Target, an archaeal type-4 uracil-DNA glycosylase: MSDSLARVEAEVRSCTKCRLYKSAQCGVPGEGPARARIMVVGQAPGAEEDKSGRPFVGRSGKFLVTTLQKLGLSRKDVFMTSVVKHFPPKNRVPRADEISACFPYLERQLLLVAPRTVVLLGNVALRALHHHPLLKNKNVILTVHPSAAMRFPAMRKKFEADMMRLKRVISGMS

Starting binder, a 69-residue minibinder: DEDLEKMSDEEFTSYFIDAASLSNKEFIKLFEEVSKKVSKSKMQKLLDFFKEQGKDKKVIKKLEKIINK

In silico complex, binder last:
């Protein structure tokens, strides 16, 4: 009956539930404290994540981590994952059936980690989770994906404002 | 940057879908910013996609004005 993050990780690493495993080097389950108060959810692994098996290690991931560090958070404080656990070919947006097949892993991670605060990065994460029952009574921060924030000044301004909201939640001020 | 014109339509459109998911304000800001950097043709394709998706007519009118500046 008991589930665990270790079981989710093992299942992701051997998963064949959608087509993405066929082109990816490995599954990327996510990483962070088992009882992290903050969970960050991206779209999918990129090329660098695919090579390493770790989330948010490429250029946009490093930008996100640096931003979190300015708020007093390191990788060791946050559970980091994505909606889809395998790198889509040529970094394309995951398709609906790929998201549906992979989504149960994210549901299990939400239940197991039980974070107080969830940060949704971009449209795929927003559409998958924004109105999901598992986010009831949690602090939810919606923002652009870090890759958009790096590329477009208007999106960077939005991203920085949302990170200031996260800082206030962390401090217990509202 | 200058590679926005060469970007695939799928990737290009995805940035605007992300912005629109947040708000019409963020979507319009991004559209205006990018319209200064890419061809009118590429922006018209994007506009047509959002028309087909049923984007609010008032927003569509603002985007048409931006393209035609």

The site on the target includes a loop carrying Gly122, the helix beginning at Asn123, and a stretch from Leu142 to Lys158 that contains Arg151, Phe152 and Met155. The starting binder meets it mainly with its first two helices and neighbouring loops. Nothing here has been tested in a laboratory: all structures and effects on binding are computed.

## Design 1

What happens when the binder's first helix takes Ser14 to Asn and Ser21 to Leu?

Prediction: The pair is expected to help. Binder Ser21 hydrogen-bonds to target Asn123 and touches Leu126. Leucine gives up that bond but lies against target Gly122, Leu126 and Val144, and its backbone bonds to Lys158. Binder Asn14 rests on target Val93, which serine only grazes. Covering these nonpolar patches plausibly outweighs the lost bond, though neither replacement can be credited alone. Both carry forward into the running best.

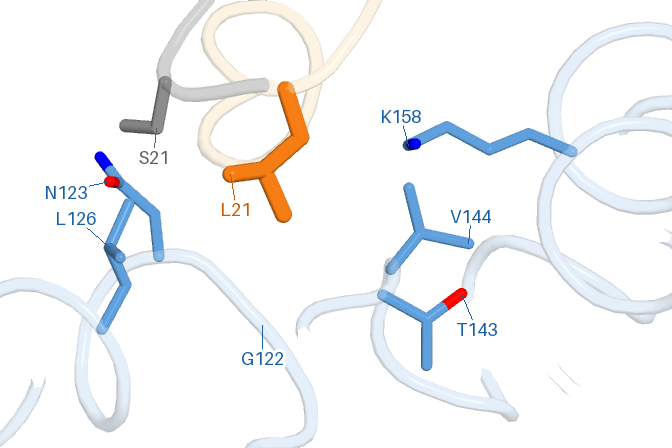
Binder Ser21 to Leu near target Gly122, Leu126 and Val144, with the old side chain gray, the new one orange and target residues blue. Here and below, any dashes link polar atoms that lie close in one sampled model; only those that persist from model to model count as bonds in the text.

## Design 2

How does the binder fare with Glu2 to Lys in its opening loop and Leu21 to Asp?

Prediction: It scores far below the running best. The binder shifts to another pose, where Asp21 hydrogen-bonds to target Ser60 and sits near the like-charged Glu49. Binder position 2 has no lasting contact either way. A carboxylate probably cannot replace leucine against target Leu126 and Val144.

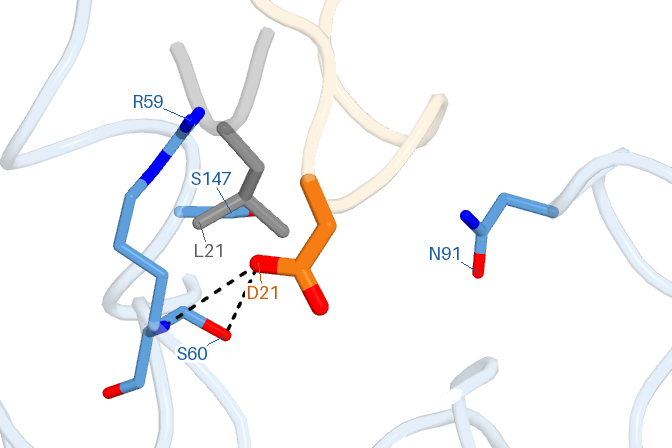
Binder Leu21 to Asp with target Arg59 and Ser60, the old binder overlaid on the new pose.

## Design 3

What follows from Tyr15 to Val and Asp18 to Arg, both in the first helix?

Prediction: Together they are expected to reduce affinity sharply. Binder Val15 still touches target Arg151 and Phe152. Binder Asp18 accepts hydrogen bonds from the backbone of target Asn123 and His145, whereas arginine loses the Asn123 bond and reaches to Gln43 and Ser147. A short carboxylate likely suits those backbone amides better than a long, positive side chain.

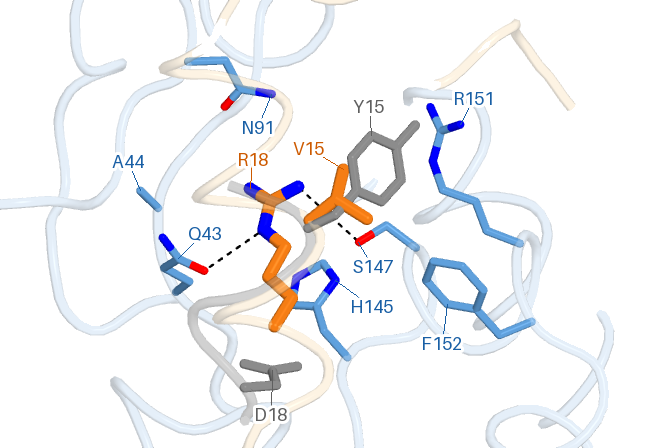
Binder Asp18 to Arg and Tyr15 to Val with target Gln43, His145, Arg151 and Phe152, the old binder overlaid on the new pose.

## Design 4

What is the effect of Lys37 to Glu in the second helix and Lys55 to Gln in a loop?

Prediction: This design scores above the running best. Binder Lys37 only brushes target Arg151, and neither new residue keeps a target contact, so contacts do not explain the gain. Shedding positive charge may suit a site rich in arginine and lysine. Both replacements are kept.

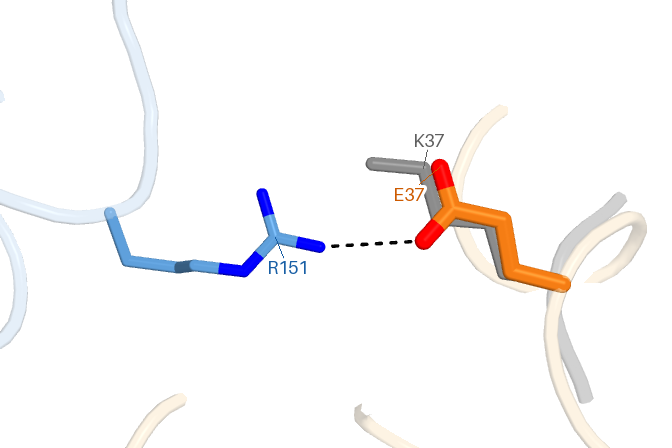
Binder Lys37 to Glu with target Arg151, the old binder overlaid on the new pose.

## Design 5

What comes of Tyr15 to Leu, with Glu32 to Lys in the second helix?

Prediction: The change is expected to enhance affinity. In the running best, binder Tyr15 leans only on target Arg151, while leucine reaches Ser147, Arg151 and Phe152. Binder position 32 stays clear of the target, and Glu11 loses contact with target Asn91. Leucine's shape may fit this patch better than the bulky ring, although it is not tested alone. This design becomes the running best.

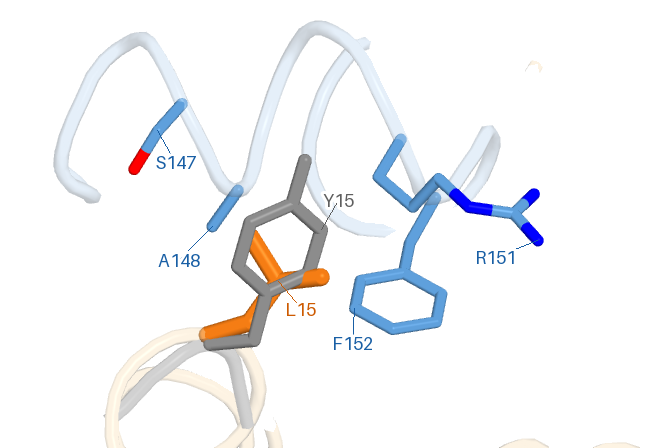
Binder Tyr15 to Leu beside target Ser147, Arg151 and Phe152.

## Design 6

How does the binder respond to Asn24 to Pro in the second helix and Val59 to Thr in the fourth?

Prediction: The pair is predicted to be harmless, scoring about level with the running best. Neither position engages the target before or after, although binder Val34 slips off target Phe152. The replacements are not kept.

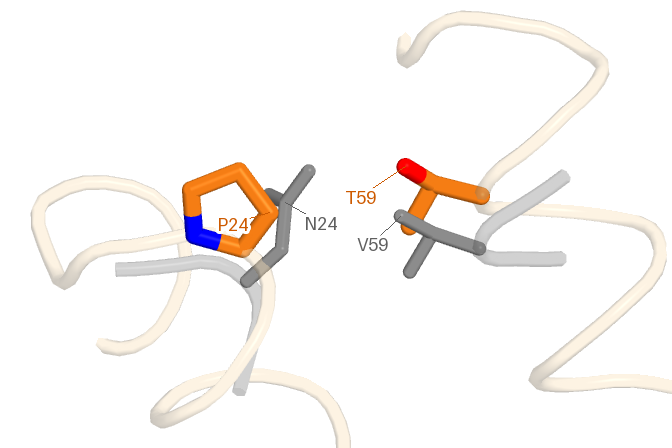
Binder Asn24 to Pro and Val59 to Thr, with no target residue near enough to draw.

## Design 7

What about Ala20 to Pro in the first helix and Lys57 to Glu in the fourth?

Prediction: These are expected to hurt. Neither original residue holds the target, and binder Pro20 merely grazes target Asn123. Binder Ile17 and Leu21 gain contacts with Asn123, but Leu4 leaves target Arg151 and Phe152, and Asn14 loses its bond to target Gln43. Proline lacks a backbone amide hydrogen and may distort this helix.

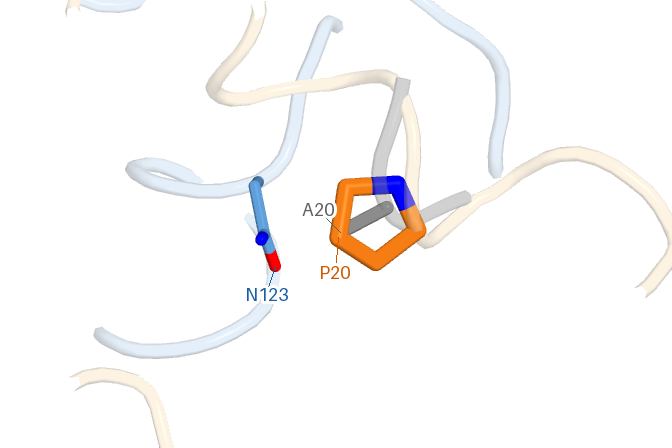
Binder Ala20 to Pro near target Asn123.

## Design 8

Where do Ile17 to Glu in the first helix and Lys29 to Ala in the second leave the binder?

Prediction: It scores below the running best. Binder Glu17 keeps isoleucine's contacts with target Val93 and Asn123, adding a hydrogen bond to Asn123 and a salt bridge to Arg127. Binder Ala29 just skims target Ala154. However, binder Leu4, Glu10 and Asn14 each lose a contact. The new polar bonds may not repay the cost of partly burying a charge.

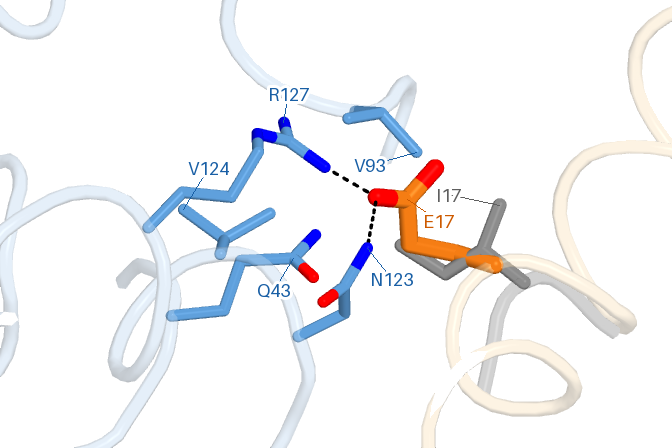
Binder Ile17 to Glu among target Val93, Asn123 and Arg127.

## Design 9

What do Glu10 to Lys in the first helix and Val59 to Ala do?

Prediction: They are predicted to be very harmful. Binder Glu10 lies along target Arg92, which lysine hardly reaches, perhaps because like charges repel. Binder Leu4 also leaves target Arg151 and Phe152. Binder position 59 remains away from the target, though alanine there could loosen the fold.

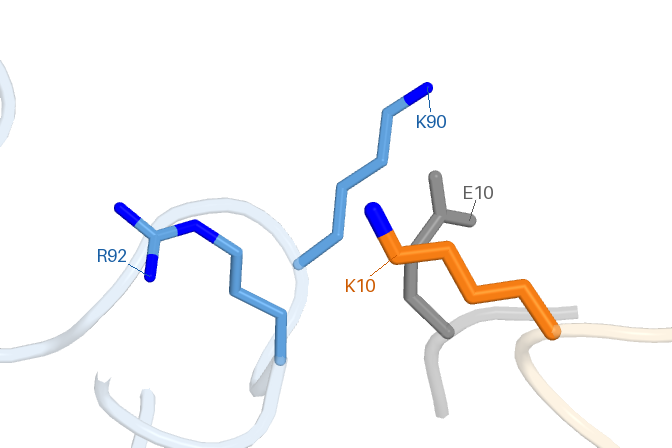
Binder Glu10 to Lys near target Lys90 and Arg92.

## Design 10

What if Ile17 to Glu is paired with Leu63 to Phe in the fourth helix?

Prediction: The result scores far below the running best. Binder Glu17 again bridges to target Arg127, and position 63 meets no target residue before or after. Binder Leu22 loses target Lys158, and binder Leu30 loses target Met155. Both designs with Glu17 fall short, suggesting that isoleucine suits this spot better, but the larger ring at 63 might also disturb the binder.

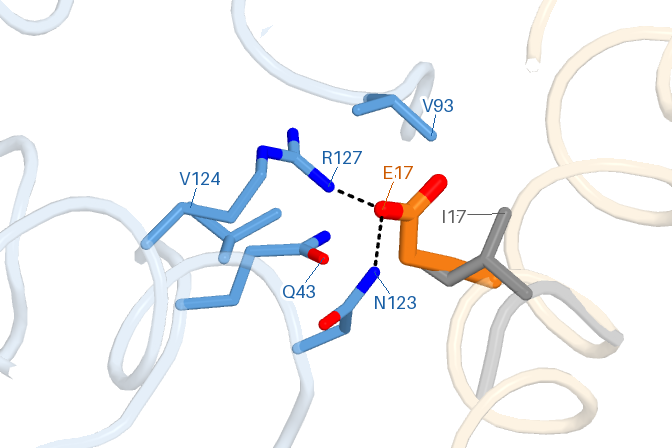
Binder Ile17 to Glu with target Val93, Val124 and Arg127.

## Design 11

How does Asn14 to Glu fare alongside Leu63 to Phe?

Prediction: This combination is expected to reduce affinity. In the running best, binder Asn14 hydrogen-bonds to target Gln43 and the Asn91 backbone while resting against Arg92 and Val93. Glutamate retains only Gln43 and Val93, perhaps because it is longer and cannot donate a hydrogen bond. Binder Phe63, again off the interface, may share the cost.

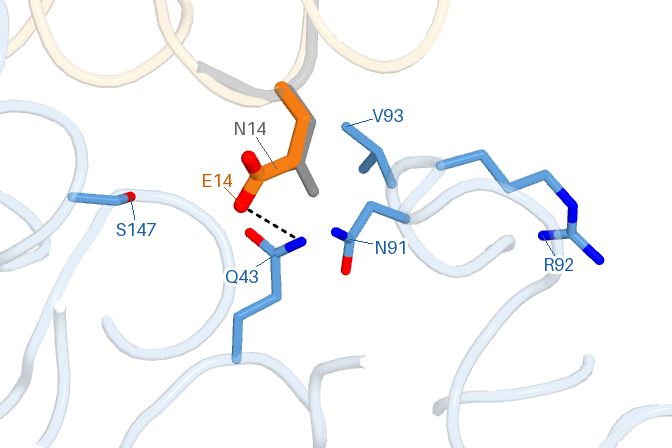
Binder Asn14 to Glu among target Gln43, Asn91, Arg92 and Val93.

## Design 12

What happens with Glu11 to Asp and Ala19 to Ile, both in the first helix?

Prediction: They are expected to hurt considerably. Two faint contacts become firmer, as binder Asp11 hydrogen-bonds to target Asn91 and binder Ile19 presses on target Met155. Yet binder Leu4 comes off target Arg151 and Phe152, and binder Asn14 off target Arg92. The extra bulk at 19 may nudge the helix out of position.

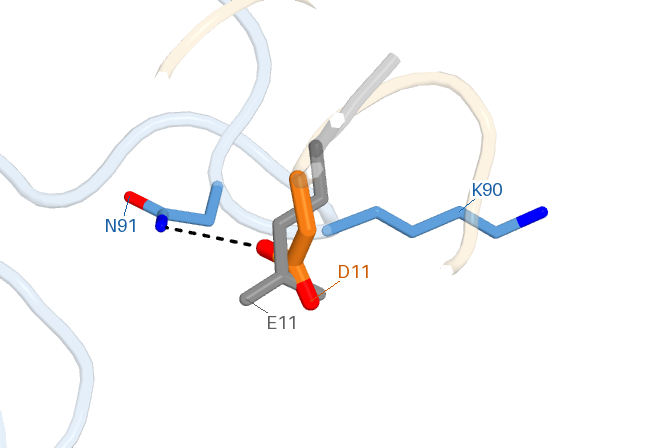
Binder Glu11 to Asp near target Lys90 and Asn91.

## Design 13

What is the outcome of Leu4 to Asp in the opening loop, with Glu11 to Gln?

Prediction: The design falls far below the running best. Binder Leu4 covers target Arg151 and Phe152, whereas aspartate makes only a salt bridge to Arg151. Binder Gln11 loses glutamate's light touch on target Lys90 and Asn91, and binder Asn14 loses both hydrogen bonds. An exposed ion pair is probably a poor substitute for nonpolar cover over Phe152.

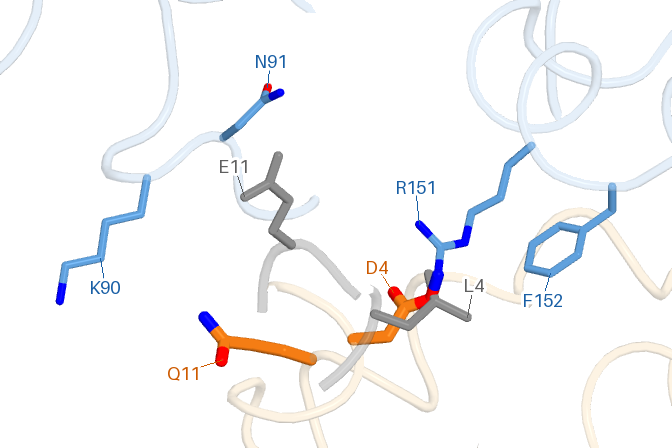
Binder Leu4 to Asp and Glu11 to Gln with target Lys90, Asn91, Arg151 and Phe152.

## Design 14

How does the binder fare with Glu10 to Leu and Asn14 to Gly?

Prediction: The pair is predicted to be severely harmful. No reliable pose emerges, so new contacts cannot be read. The replacements remove the binder's acid beside target Arg92 and the amide that engages target Gln43 and Asn91. Glycine may also weaken the helix.

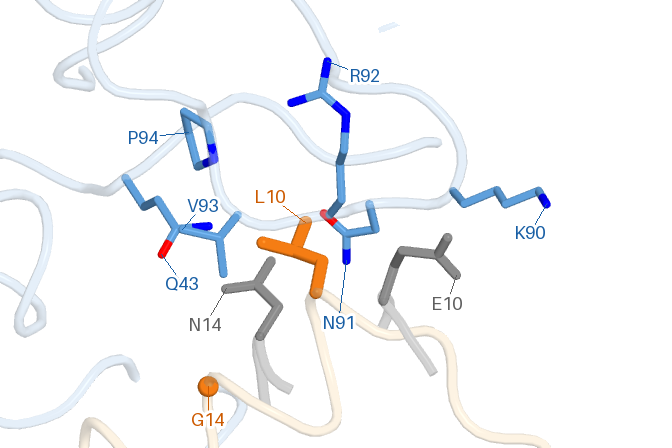
Binder Asn14 to Gly and Glu10 to Leu with target Gln43, Asn91 and Arg92, the variant overlaid on the earlier pose.

## Design 15

What follows from Phe16 to His in the first helix and Phe49 to His in the third?

Prediction: A large drop in affinity is expected. Binder Phe16 lies against target Phe152, but histidine instead meets Gln43 and His145 and hydrogen-bonds to Ser147. Binder position 49 still touches target Val93. The smaller, more polar rings probably give up hydrophobic packing, at the interface or within the binder.

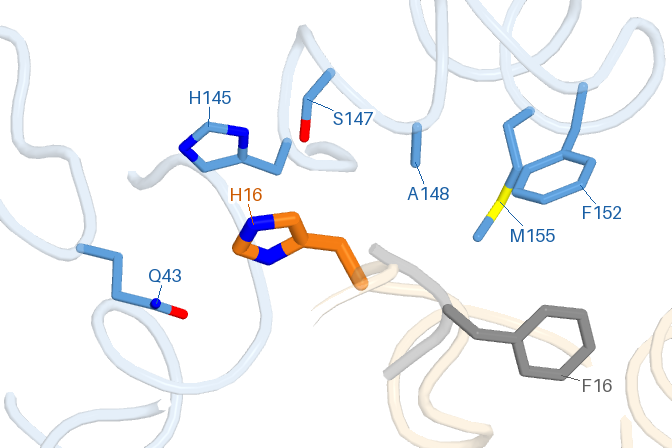
Binder Phe16 to His with target Gln43, His145, Ser147 and Phe152.

## Design 16

What if Asn14 to Glu comes with Phe16 to Met?

Prediction: These replacements are expected to hurt greatly. Binder Glu14 keeps target Val93 but trades asparagine's hydrogen bonds for a salt bridge to Arg127. Binder Met16 loses target Phe152, and binder Leu15 slides off target Ser147 and Arg151. Since neither histidine nor methionine holds Phe152, position 16 seems to prefer a hydrophobic ring.

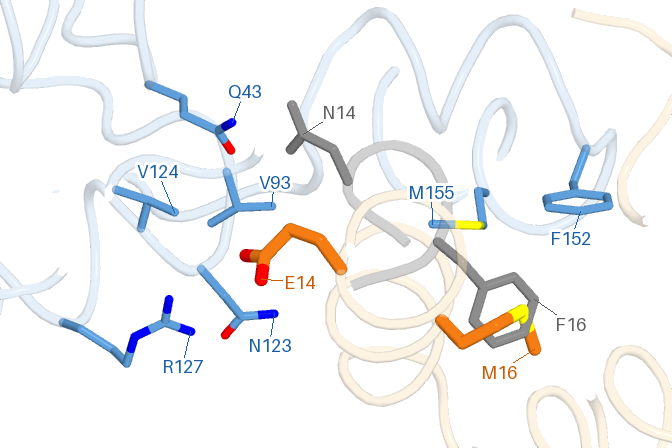
Binder Asn14 to Glu and Phe16 to Met with target Val93, Arg127 and Phe152.

## Design 17

What comes of Leu22 to Asn, in the loop after the first helix, with Val34 to Lys in the second helix?

Prediction: This design scores far below the running best, and its placement is too uncertain to describe. Binder Leu22 normally sits against target Ala154, Met155 and Lys158, and binder Val34 against target Phe152. Polar side chains likely suit this largely nonpolar surface poorly.

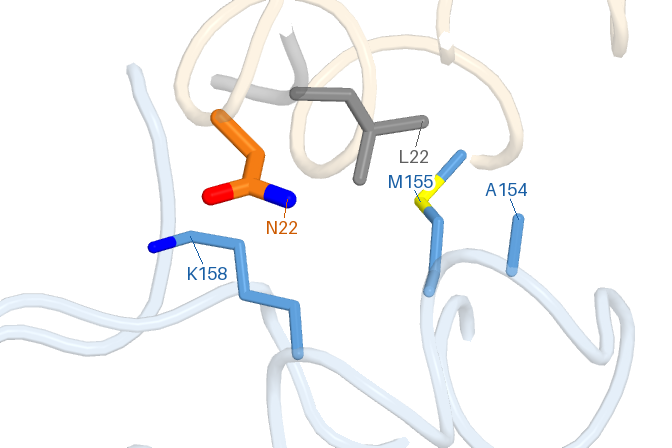
Binder Leu22 to Asn with target Ala154, Met155 and Lys158, the variant overlaid on the earlier pose.

## What the predictions favor

Design 5 is the best overall, scoring far above the start with a confidently modelled interface. It carries Ser14 to Asn, Tyr15 to Leu, Ser21 to Leu, Glu32 to Lys, Lys37 to Glu and Lys55 to Gln.

Its sequence: DEDLEKMSDEEFTNLFIDAALLSNKEFIKLFKEVSKEVSKSKMQKLLDFFKEQGQDKKVIKKLEKIINK

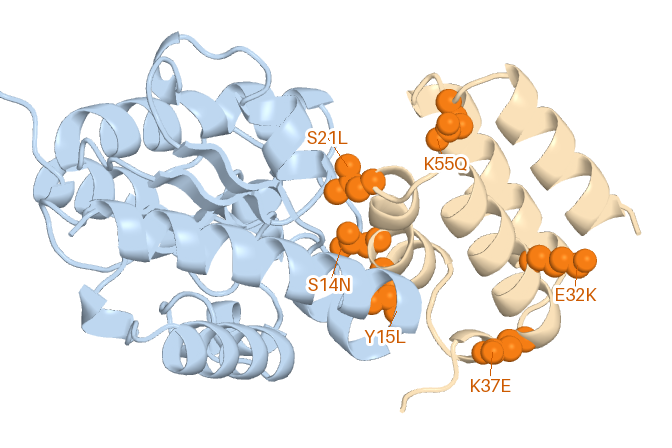
The final complex, with the target pale blue, the binder pale orange and side chains that differ from the start as orange spheres.

Because replacements come in pairs, each position's role is an inference. The predictions favor hydrophobic cover around target Phe152 and Met155, supplied by binder Leu4, Leu15, Phe16, Leu22, Leu30 and Val34. They also favor binder Leu21 against target Val144, and binder Ile17 and Phe49 against target Val93.

The favored polar residues are binder Asp18 for the backbone of target Asn123 and His145, binder Asn14 for target Gln43 and Asn91, and binder Glu10 beside target Arg92.

The predictions disfavor positive charge at binder positions 10 and 18, extra bulk at 19, proline at 20, and trading a hydrophobic interface residue for a polar one, even when it gains a salt bridge.